Client: The target is a zinc finger CGNR domain-containing protein from Actinomycetes: MEFPLLGTEPLAVEFANTWYDDGAVDYLATPELVRGWFQAYGDAHDAGVHRVPTRDAGRVRELRGHVHRLLAAVADGRHPGPDPIAAVNDCAALAYSSVRLTWPSGGRPSASTDSATSGTTRLLAALASEAIELAAGDDRIGRCEGPGCRMLFVRTHGRRRFCHASCSQRGRQARYYRKTH

The starting nanobody, numbered sequentially along its chain, is: QVQLVESGGGVVQTGDSLMLSCTVSGHTSRIYASGWFRQTPRKQREFVAAIRFIDGSTIYGNSVKGRFTVSRDNAKNMVYLRMNSLKPEDTAVYFCAVPRYLYFRLRPEEVYAYWGQGTQVTVSS

A model of the two together, with the target as the first chain:
Amino acid sequence: MEFPLLGTEPLAVEFANTWYDDGAVDYLATPELVRGWFQAYGDAHDAGVHRVPTRDAGRVRELRGHVHRLLAAVADGRHPGPDPIAAVNDCAALAYSSVRLTWPSGGRPSASTDSATSGTTRLLAALASEAIELAAGDDRIGRCEGPGCRMLFVRTHGRRRFCHASCSQRGRQARYYRKTH
Amino acid sequence: QVQLVESGGGVVQTGDSLMLSCTVSGHTSRIYASGWFRQTPRKQREFVAAIRFIDGSTIYGNSVKGRFTVSRDNAKNMVYLRMNSLKPEDTAVYFCAVPRYLYFRLRPEEVYAYWGQGTQVTVSS
């Protein structure tokens, strides 16, 4: 399993692309695959962005479904419905910190900033926030026009039709595979 | 909009140390990482180092690994490049850069949307 799939796109777009062909291809189908995706290294020297515990895999997959639906709808020029919007908003809100007061009896008061999110929650909040920025921002999202490739990508120029220069290579690999089987 | 200002460049001797600073201002709540690049007149920009803000992880170019350290001061919105054991080959204009989005890969200069003006480092033999 080689991640990231494109390697050149924002992480939220790479995340959305883990769901393909109406779920016939699900790169996050198991807790091991979820963990593998977050440990994927864009550069050969990195540990993954975050190690996701097995118990959190369901939360990851749930947000992925909503991010995919949101960004796919943006790419298609459609409204995604209320559920993906609510889900990314709720998840993004988990990134905020709060100020807490501690005042022991007989002691002095102190204030601290409480960032109450776990590592997984913090990463998911960042992905949700990025998805919101992509959906609402000036950058356009497209779908690859390569044969058998419908991956989402950010349009860096207005007539870009393919997700990456390597998309033709992926098309060649898929055609070769079909010829030998 | 993000603005970047490098400082700390200068002329030093082989074997010296130098620390570059990068002040990051503007919409800093959306900044996920910072990178350092360098350029000599005859070459394309070379990746030097990067730091991811979400977990503090660092990445180094092969020519500087073990000699350079990238770090961040979140409170001051400052990124630093400490350069030790400097060689004449390190002579270049050093640029601070920030990507537009959260990316898997931080070595390709194409992911960086915001660039400083650069600061000259000259290492005498």

Consultant: All structures and binding changes here are computed, and none is confirmed by measurement.

Client: Y101K replaces a CDR3 tyrosine that lies against target Pro10, Glu130 and Leu134 and hydrogen-bonds to Asp139. Does it at least match the starting design, our baseline?

Consultant: No, it is predicted to fall far short, with no reliable placement on the target. Lysine might suit the nearby acids, but probably cannot replace the ring against proline and leucine.

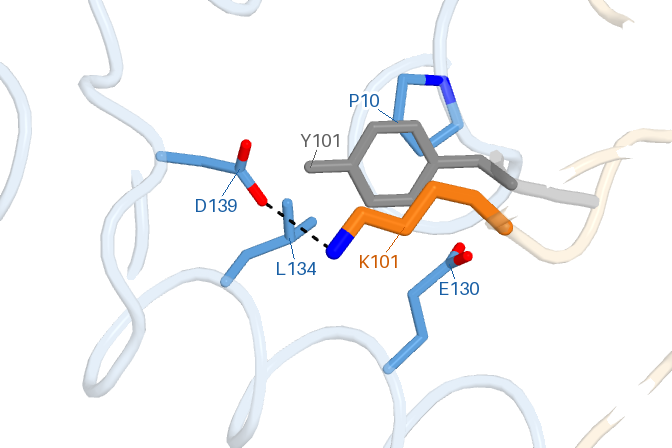
Y101K near target Pro10, Glu130, Leu134 and Asp139, with the old side chain gray, the new one orange and target residues blue. Each close-up shows one of several predicted models, with close polar atoms joined by dashes; the text goes by what most predictions agree on, which may be fewer bonds.

Client: Y101L+L102F changes that tyrosine and Leu102, which touches target Leu11 and hydrogen-bonds through its backbone to Leu11 and Glu130. Should it go into affinity maturation?

Consultant: No, it seems to undermine predicted binding severely, and the pose is uncertain. Hydrophobic character alone is apparently insufficient here, though either edit could be responsible.

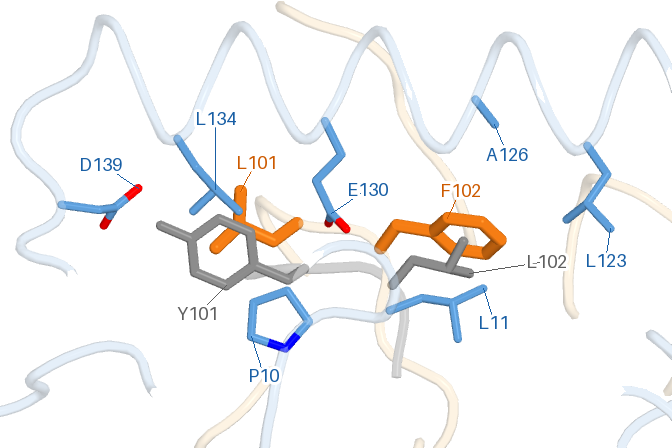
Y101L+L102F near target Pro10, Leu11, Glu130 and Leu134.

Client: Binder Leu106 makes a backbone hydrogen bond to target Asp43. Would L106F be preferred over the baseline?

Consultant: No, the baseline is predicted to bind far better. Phe106 keeps no steady contact, and binder Tyr101 loses target Glu130, despite gains elsewhere. The bulkier ring may disturb the loop.

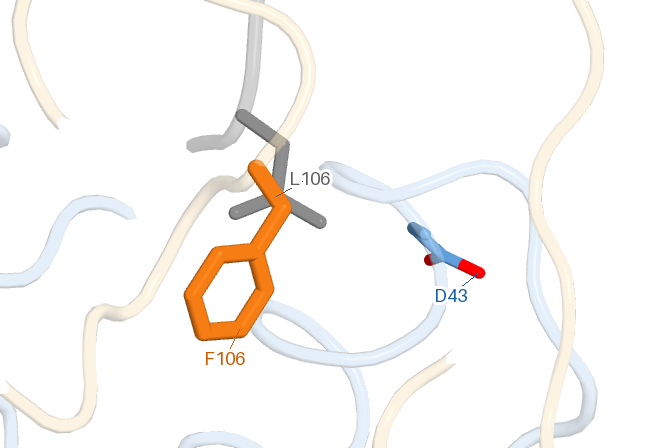
L106F near target Asp43.

Client: Y101N+L102Y replaces the binder pair that meets target Pro10, Leu11 and Glu130. Does it match the baseline?

Consultant: No, the prediction is far worse, without a dependable pose. Asparagine gives up the ring and tyrosine may crowd position 102, but their effects cannot be separated.

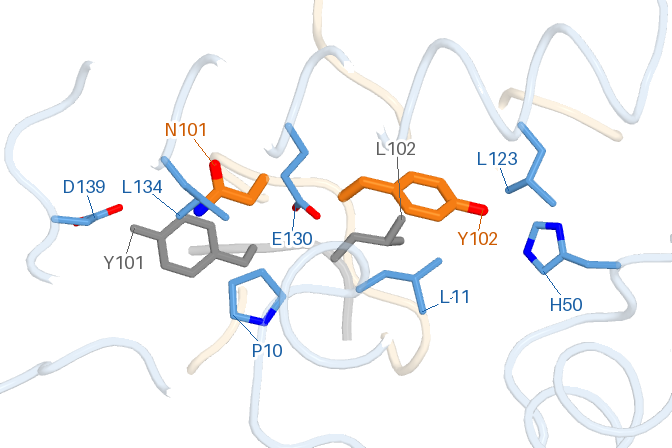
Y101N+L102Y near target Pro10, Leu11, Glu130 and Asp139.

Client: Binder Phe104 sits among target Pro4, Leu11, Glu14, Trp37 and Ala40. Should F104T go into maturation?

Consultant: No, it is expected to weaken binding. The binder shifts, and Thr104 reaches only target Leu11 and Tyr41. A small polar side chain probably underfills this largely hydrophobic patch.

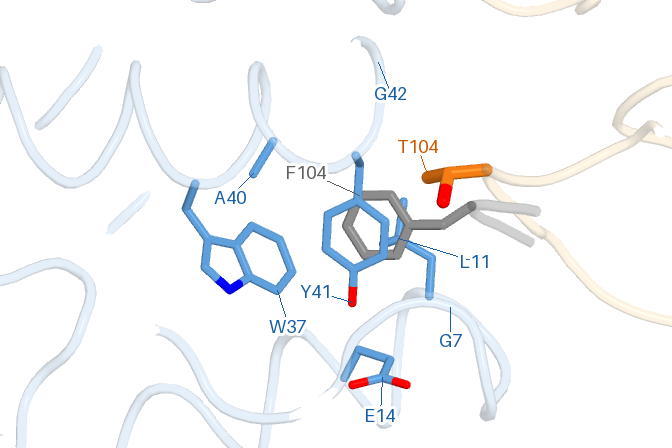
F104T near target Leu11, Trp37, Ala40 and Tyr41.

Client: L102K+R105K+L106V alters the binder residues touching target Leu11 and Glu130, Gly42, and Asp43, respectively. Would it be preferred?

Consultant: No, the baseline is modelled as far stronger, and the mutant finds no convincing pose. A charge against target Leu11 is a plausible cost, but that edit is not isolated.

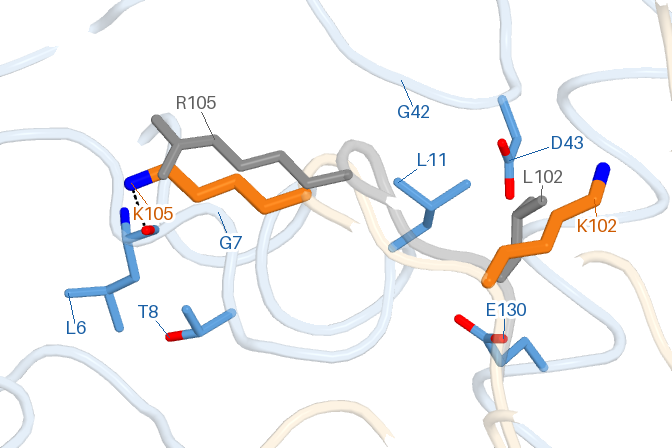
L102K and R105K near target Leu11, Gly42, Asp43 and Glu130.

Client: In CDR2, Arg52 forms a salt bridge with target Asp46, Ile54 touches Leu123, and Asp55 grazes Gly48 and Val49. Does R52I+I54V+D55E at least match the baseline?

Consultant: Yes, it is predicted to surpass it, and becomes the baseline. In a shifted pose, Ile52 rests on target His45. Val54 lies against target Arg122, Leu123 and Ala126, its backbone bonding to Arg122, while Glu55 hydrogen-bonds to Tyr41. The backbones of binder Tyr103 and Phe104 also bond to target His45. This broader fit may outweigh the lost salt bridge, with the credit belonging to the set.

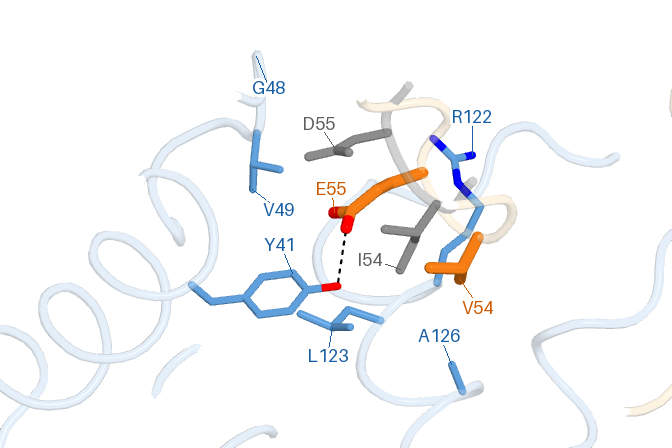
I54V and D55E near target Tyr41, Arg122, Leu123 and Ala126.

Client: Binder Tyr103 covers target Thr8, Glu9 and Pro10, besides its backbone bond to His45. Should Y103I go into maturation?

Consultant: No, it appears to reduce predicted binding. Ile103 only brushes target Gly7, Glu9 and Pro10, and the binder moves, losing CDR2 contacts with Tyr41 and His45. A flat ring probably covers this loop better than a branched chain.

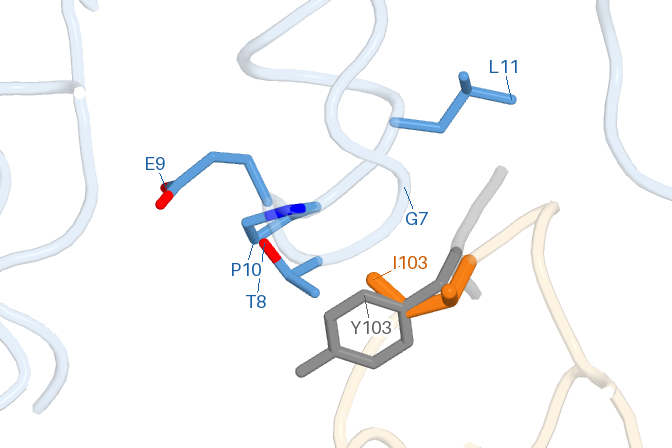
Y103I near target Gly7, Thr8, Glu9 and Pro10.

Client: Would Y103K, replacing the same ring over target Thr8 to Pro10, be preferred?

Consultant: No, the baseline is predicted to bind far better. Lys103 hydrogen-bonds to the target's Thr8 backbone and keeps the His45 bond, but loses the packing. A polar contact seems a poor substitute for the ring.

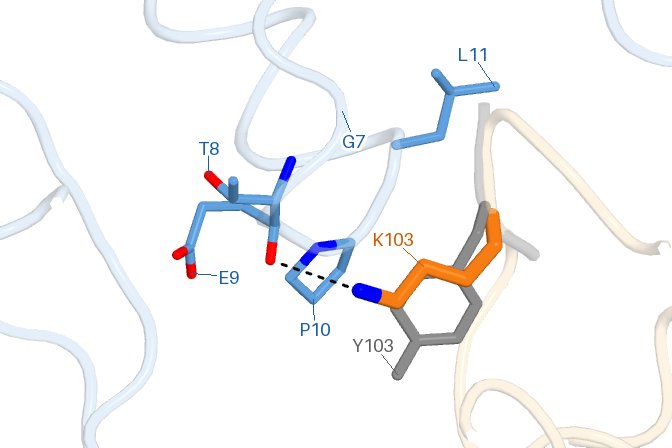
Y103K near target Thr8, Glu9 and Pro10.

Client: CDR1's Arg30 touches target Glu133, and binder Val54 meets Arg122, Leu123 and Ala126. Does R30N+V54T match the baseline?

Consultant: No, computed binding falls far short. Asn30 still touches target Glu133 and hydrogen-bonds to it, but Thr54 merely skims Arg122. I suspect the polar hydroxyl suits that helix surface poorly, though the edits come together.

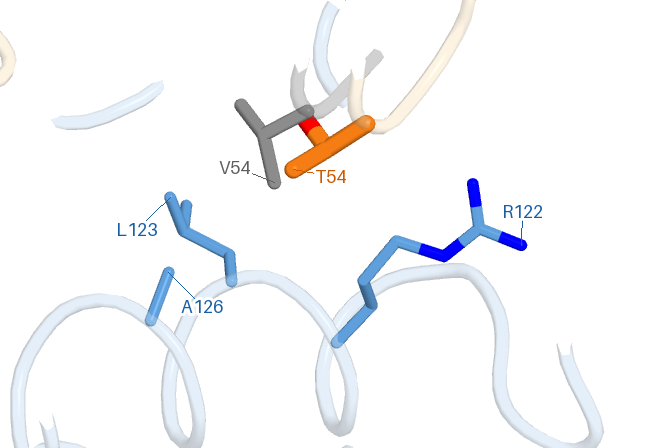
V54T near target Arg122, Leu123 and Ala126.

Client: Binder Ile59 rests on target His45, and Tyr101 still spans Pro10, Glu130, Leu134 and Asp139. Should I59H+Y101V go into maturation?

Consultant: No, predicted binding drops sharply and the placement is unreliable. That fits the other Tyr101 replacements, although His59 may contribute.

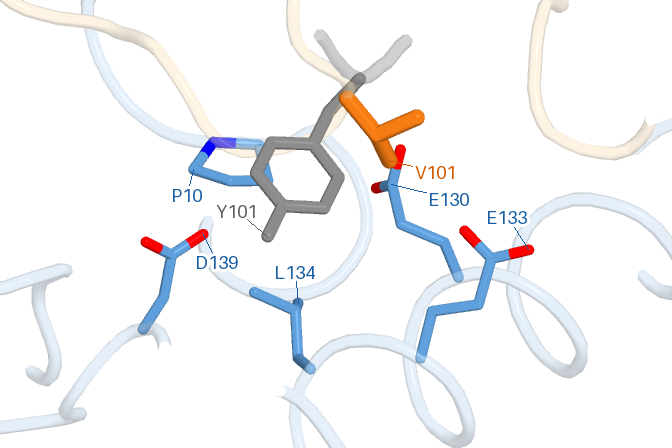
Y101V, laid onto the earlier design's pose, near target Pro10, Glu130, Leu134 and Asp139.

Client: Binder Phe104 now nestles among target Phe3, Leu5, Leu11, Trp37, Ala40, Tyr41 and Ala44, its backbone bonding to His45. Would F104R be preferred?

Consultant: No, the baseline is expected to bind better. Arg104 forms a salt bridge with target Glu14, bonds to the Trp37 backbone and touches Trp37 and Tyr41, but the pose shifts. Those polar gains apparently cannot repay the lost hydrophobic contact.

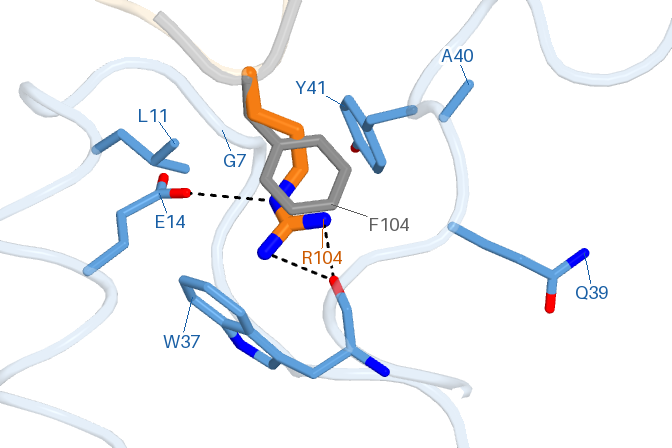
F104R near target Leu11, Glu14, Trp37 and Tyr41.

Client: L102Y+Y103R+F104I rewrites the binder stretch covering target Thr8 to Leu11 and the patch around Trp37. Does it match the baseline?

Consultant: No, it is predicted to be far weaker, with no trustworthy pose. Losing the rings at 103 and 104 is a likely burden, but individual blame is unclear.

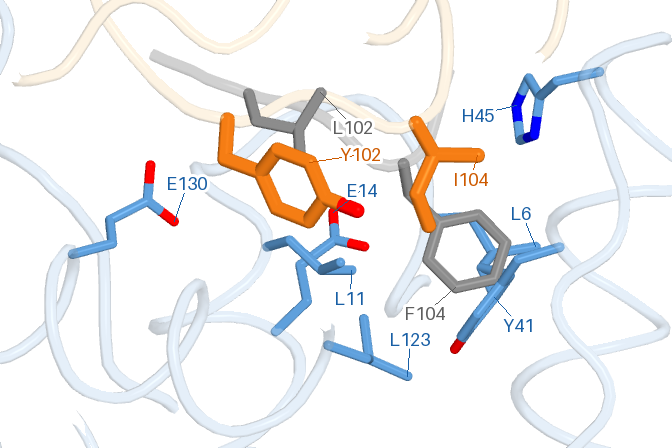
L102Y and F104I near target Leu11, Tyr41, His45 and Glu130.

Client: F104D replaces the phenylalanine beside target Leu11 and Trp37. Should it go into maturation?

Consultant: No, it seems to undermine modelled binding. Asp104 touches target Tyr41 and bonds to the backbones of Gly42 and Asp43, but sits near the like charge of Glu14. Repulsion probably adds to the cost of losing the ring.

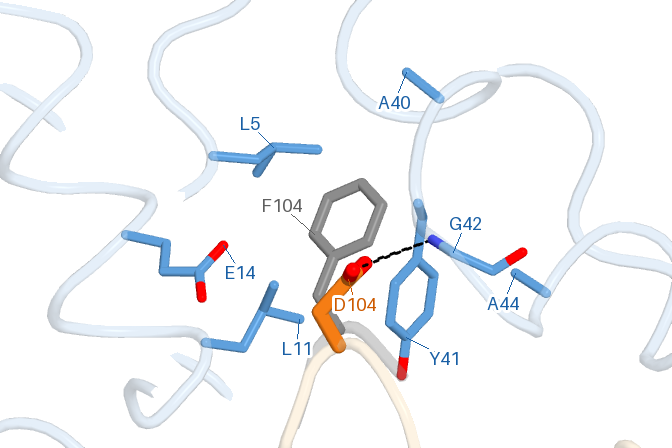
F104D near target Leu11, Glu14, Tyr41 and Gly42.

Client: G56D+F104W changes that same ring and a CDR2 glycine with no lasting target contact. Would it be preferred?

Consultant: Yes, it is predicted to bind better and becomes the baseline. Trp104 contacts target Phe3, Pro4, Leu11, Trp37, Ala40 and Tyr41, keeping the His45 backbone bond. Binder Glu55 moves from target Tyr41 to His50, and Tyr103 loses its bond to His45. The larger ring plausibly fills the patch better, but Asp56, though it makes no steady contact, cannot be ruled out.

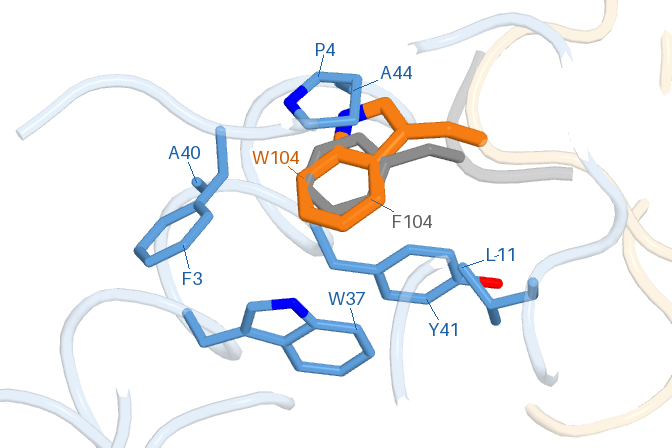
F104W near target Phe3, Pro4, Leu11, Trp37, Ala40 and Tyr41.

Client: Binder Phe53 only grazes target Arg122. Does F53L at least match the baseline?

Consultant: Yes, it surpasses it in the predictions and becomes the baseline. Leu53 has no steady target contact, and binder Val54 stops packing against target Arg122, so the contacts do not explain the gain.

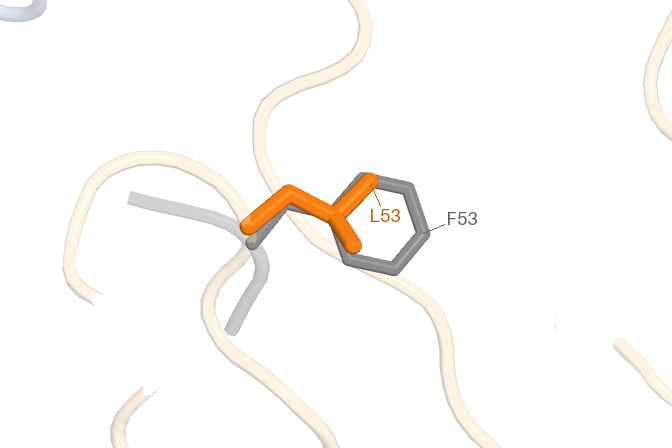
F53L, with no target residue close enough to be drawn.

Client: Binder Tyr103 covers target Thr8 to Pro10, and Leu106 now touches His45. Should Y103H+L106F go into maturation?

Consultant: No, it is expected to weaken binding. His103 touches target Glu9 and Pro10 and bonds to the Glu9 backbone, but leaves Thr8, while Phe106 still meets His45. CDR1 also loses contacts with target Glu130 and Glu133. Either the smaller ring at 103 or the bulk at 106 could be responsible.

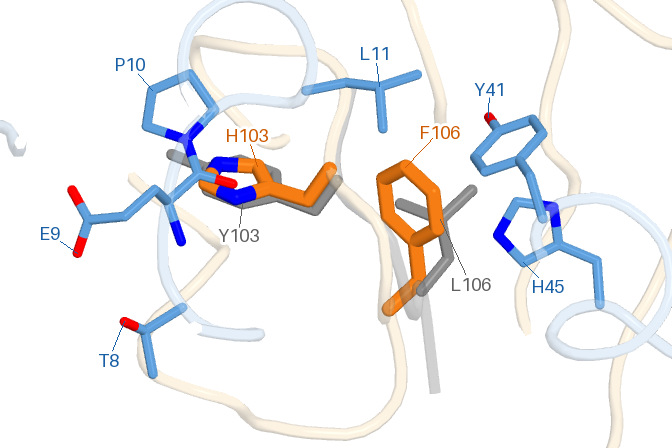
Y103H+L106F near target Thr8, Glu9, Pro10 and His45.

Client: Binder Arg30 now makes a backbone hydrogen bond to target Glu133. Would R30T be preferred?

Consultant: No, neither is predicted to bind better, so Arg30 stays. Thr30 keeps the bond, probably because it does not depend on the side chain.

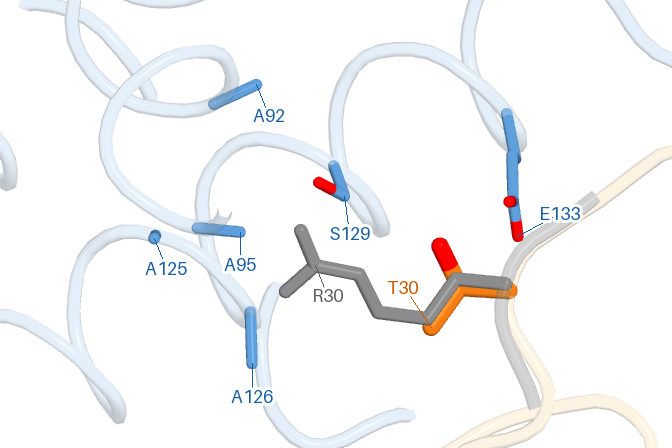
R30T near target Ala126, Ser129 and Glu133.

Client: Which design is best overall?

Consultant: The one carrying R52I+F53L+I54V+D55E+G56D+F104W, which has a confidently modelled interface and is predicted to bind far better than the start: QVQLVESGGGVVQTGDSLMLSCTVSGHTSRIYASGWFRQTPRKQREFVAAIILVEDSTIYGNSVKGRFTVSRDNAKNMVYLRMNSLKPEDTAVYFCAVPRYLYWRLRPEEVYAYWGQGTQVTVSS

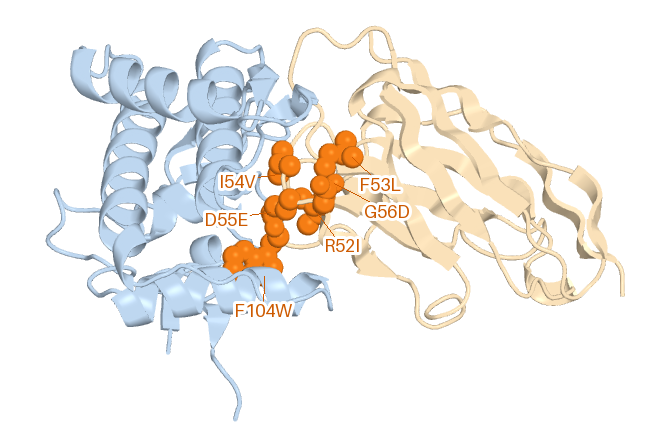
The final complex, with the target pale blue, the binder pale orange and side chains that differ from the start as orange spheres.

Client: What does this target want from a binder?

Consultant: The predictions favor an aromatic and hydrophobic core in CDR3. Tyr101 spans target Pro10, Glu130 and Leu134 and bonds to Asp139. Leu102 pairs backbones with target Leu11, though it is only ever changed alongside other residues. Tyr103 covers the target's Thr8 to Pro10 loop, and position 104 wants a large aromatic among target Phe3, Leu11, Trp37 and Tyr41, with tryptophan in the best design.

Around that core, they favor aliphatic side chains at binder 52, 59 and 106 against target His45, and at 54 against Ala126. Binder Tyr32 lies along the target helix from Ala126 to Glu133, while Arg100 and Arg107 form salt bridges with target Asp139 and Asp46. Position 30 tolerates threonine.

They disfavor trading the rings at 101, 103 or 104 for smaller or charged side chains, even when new polar bonds appear, as well as phenylalanine at 106 and possibly a polar residue at 54.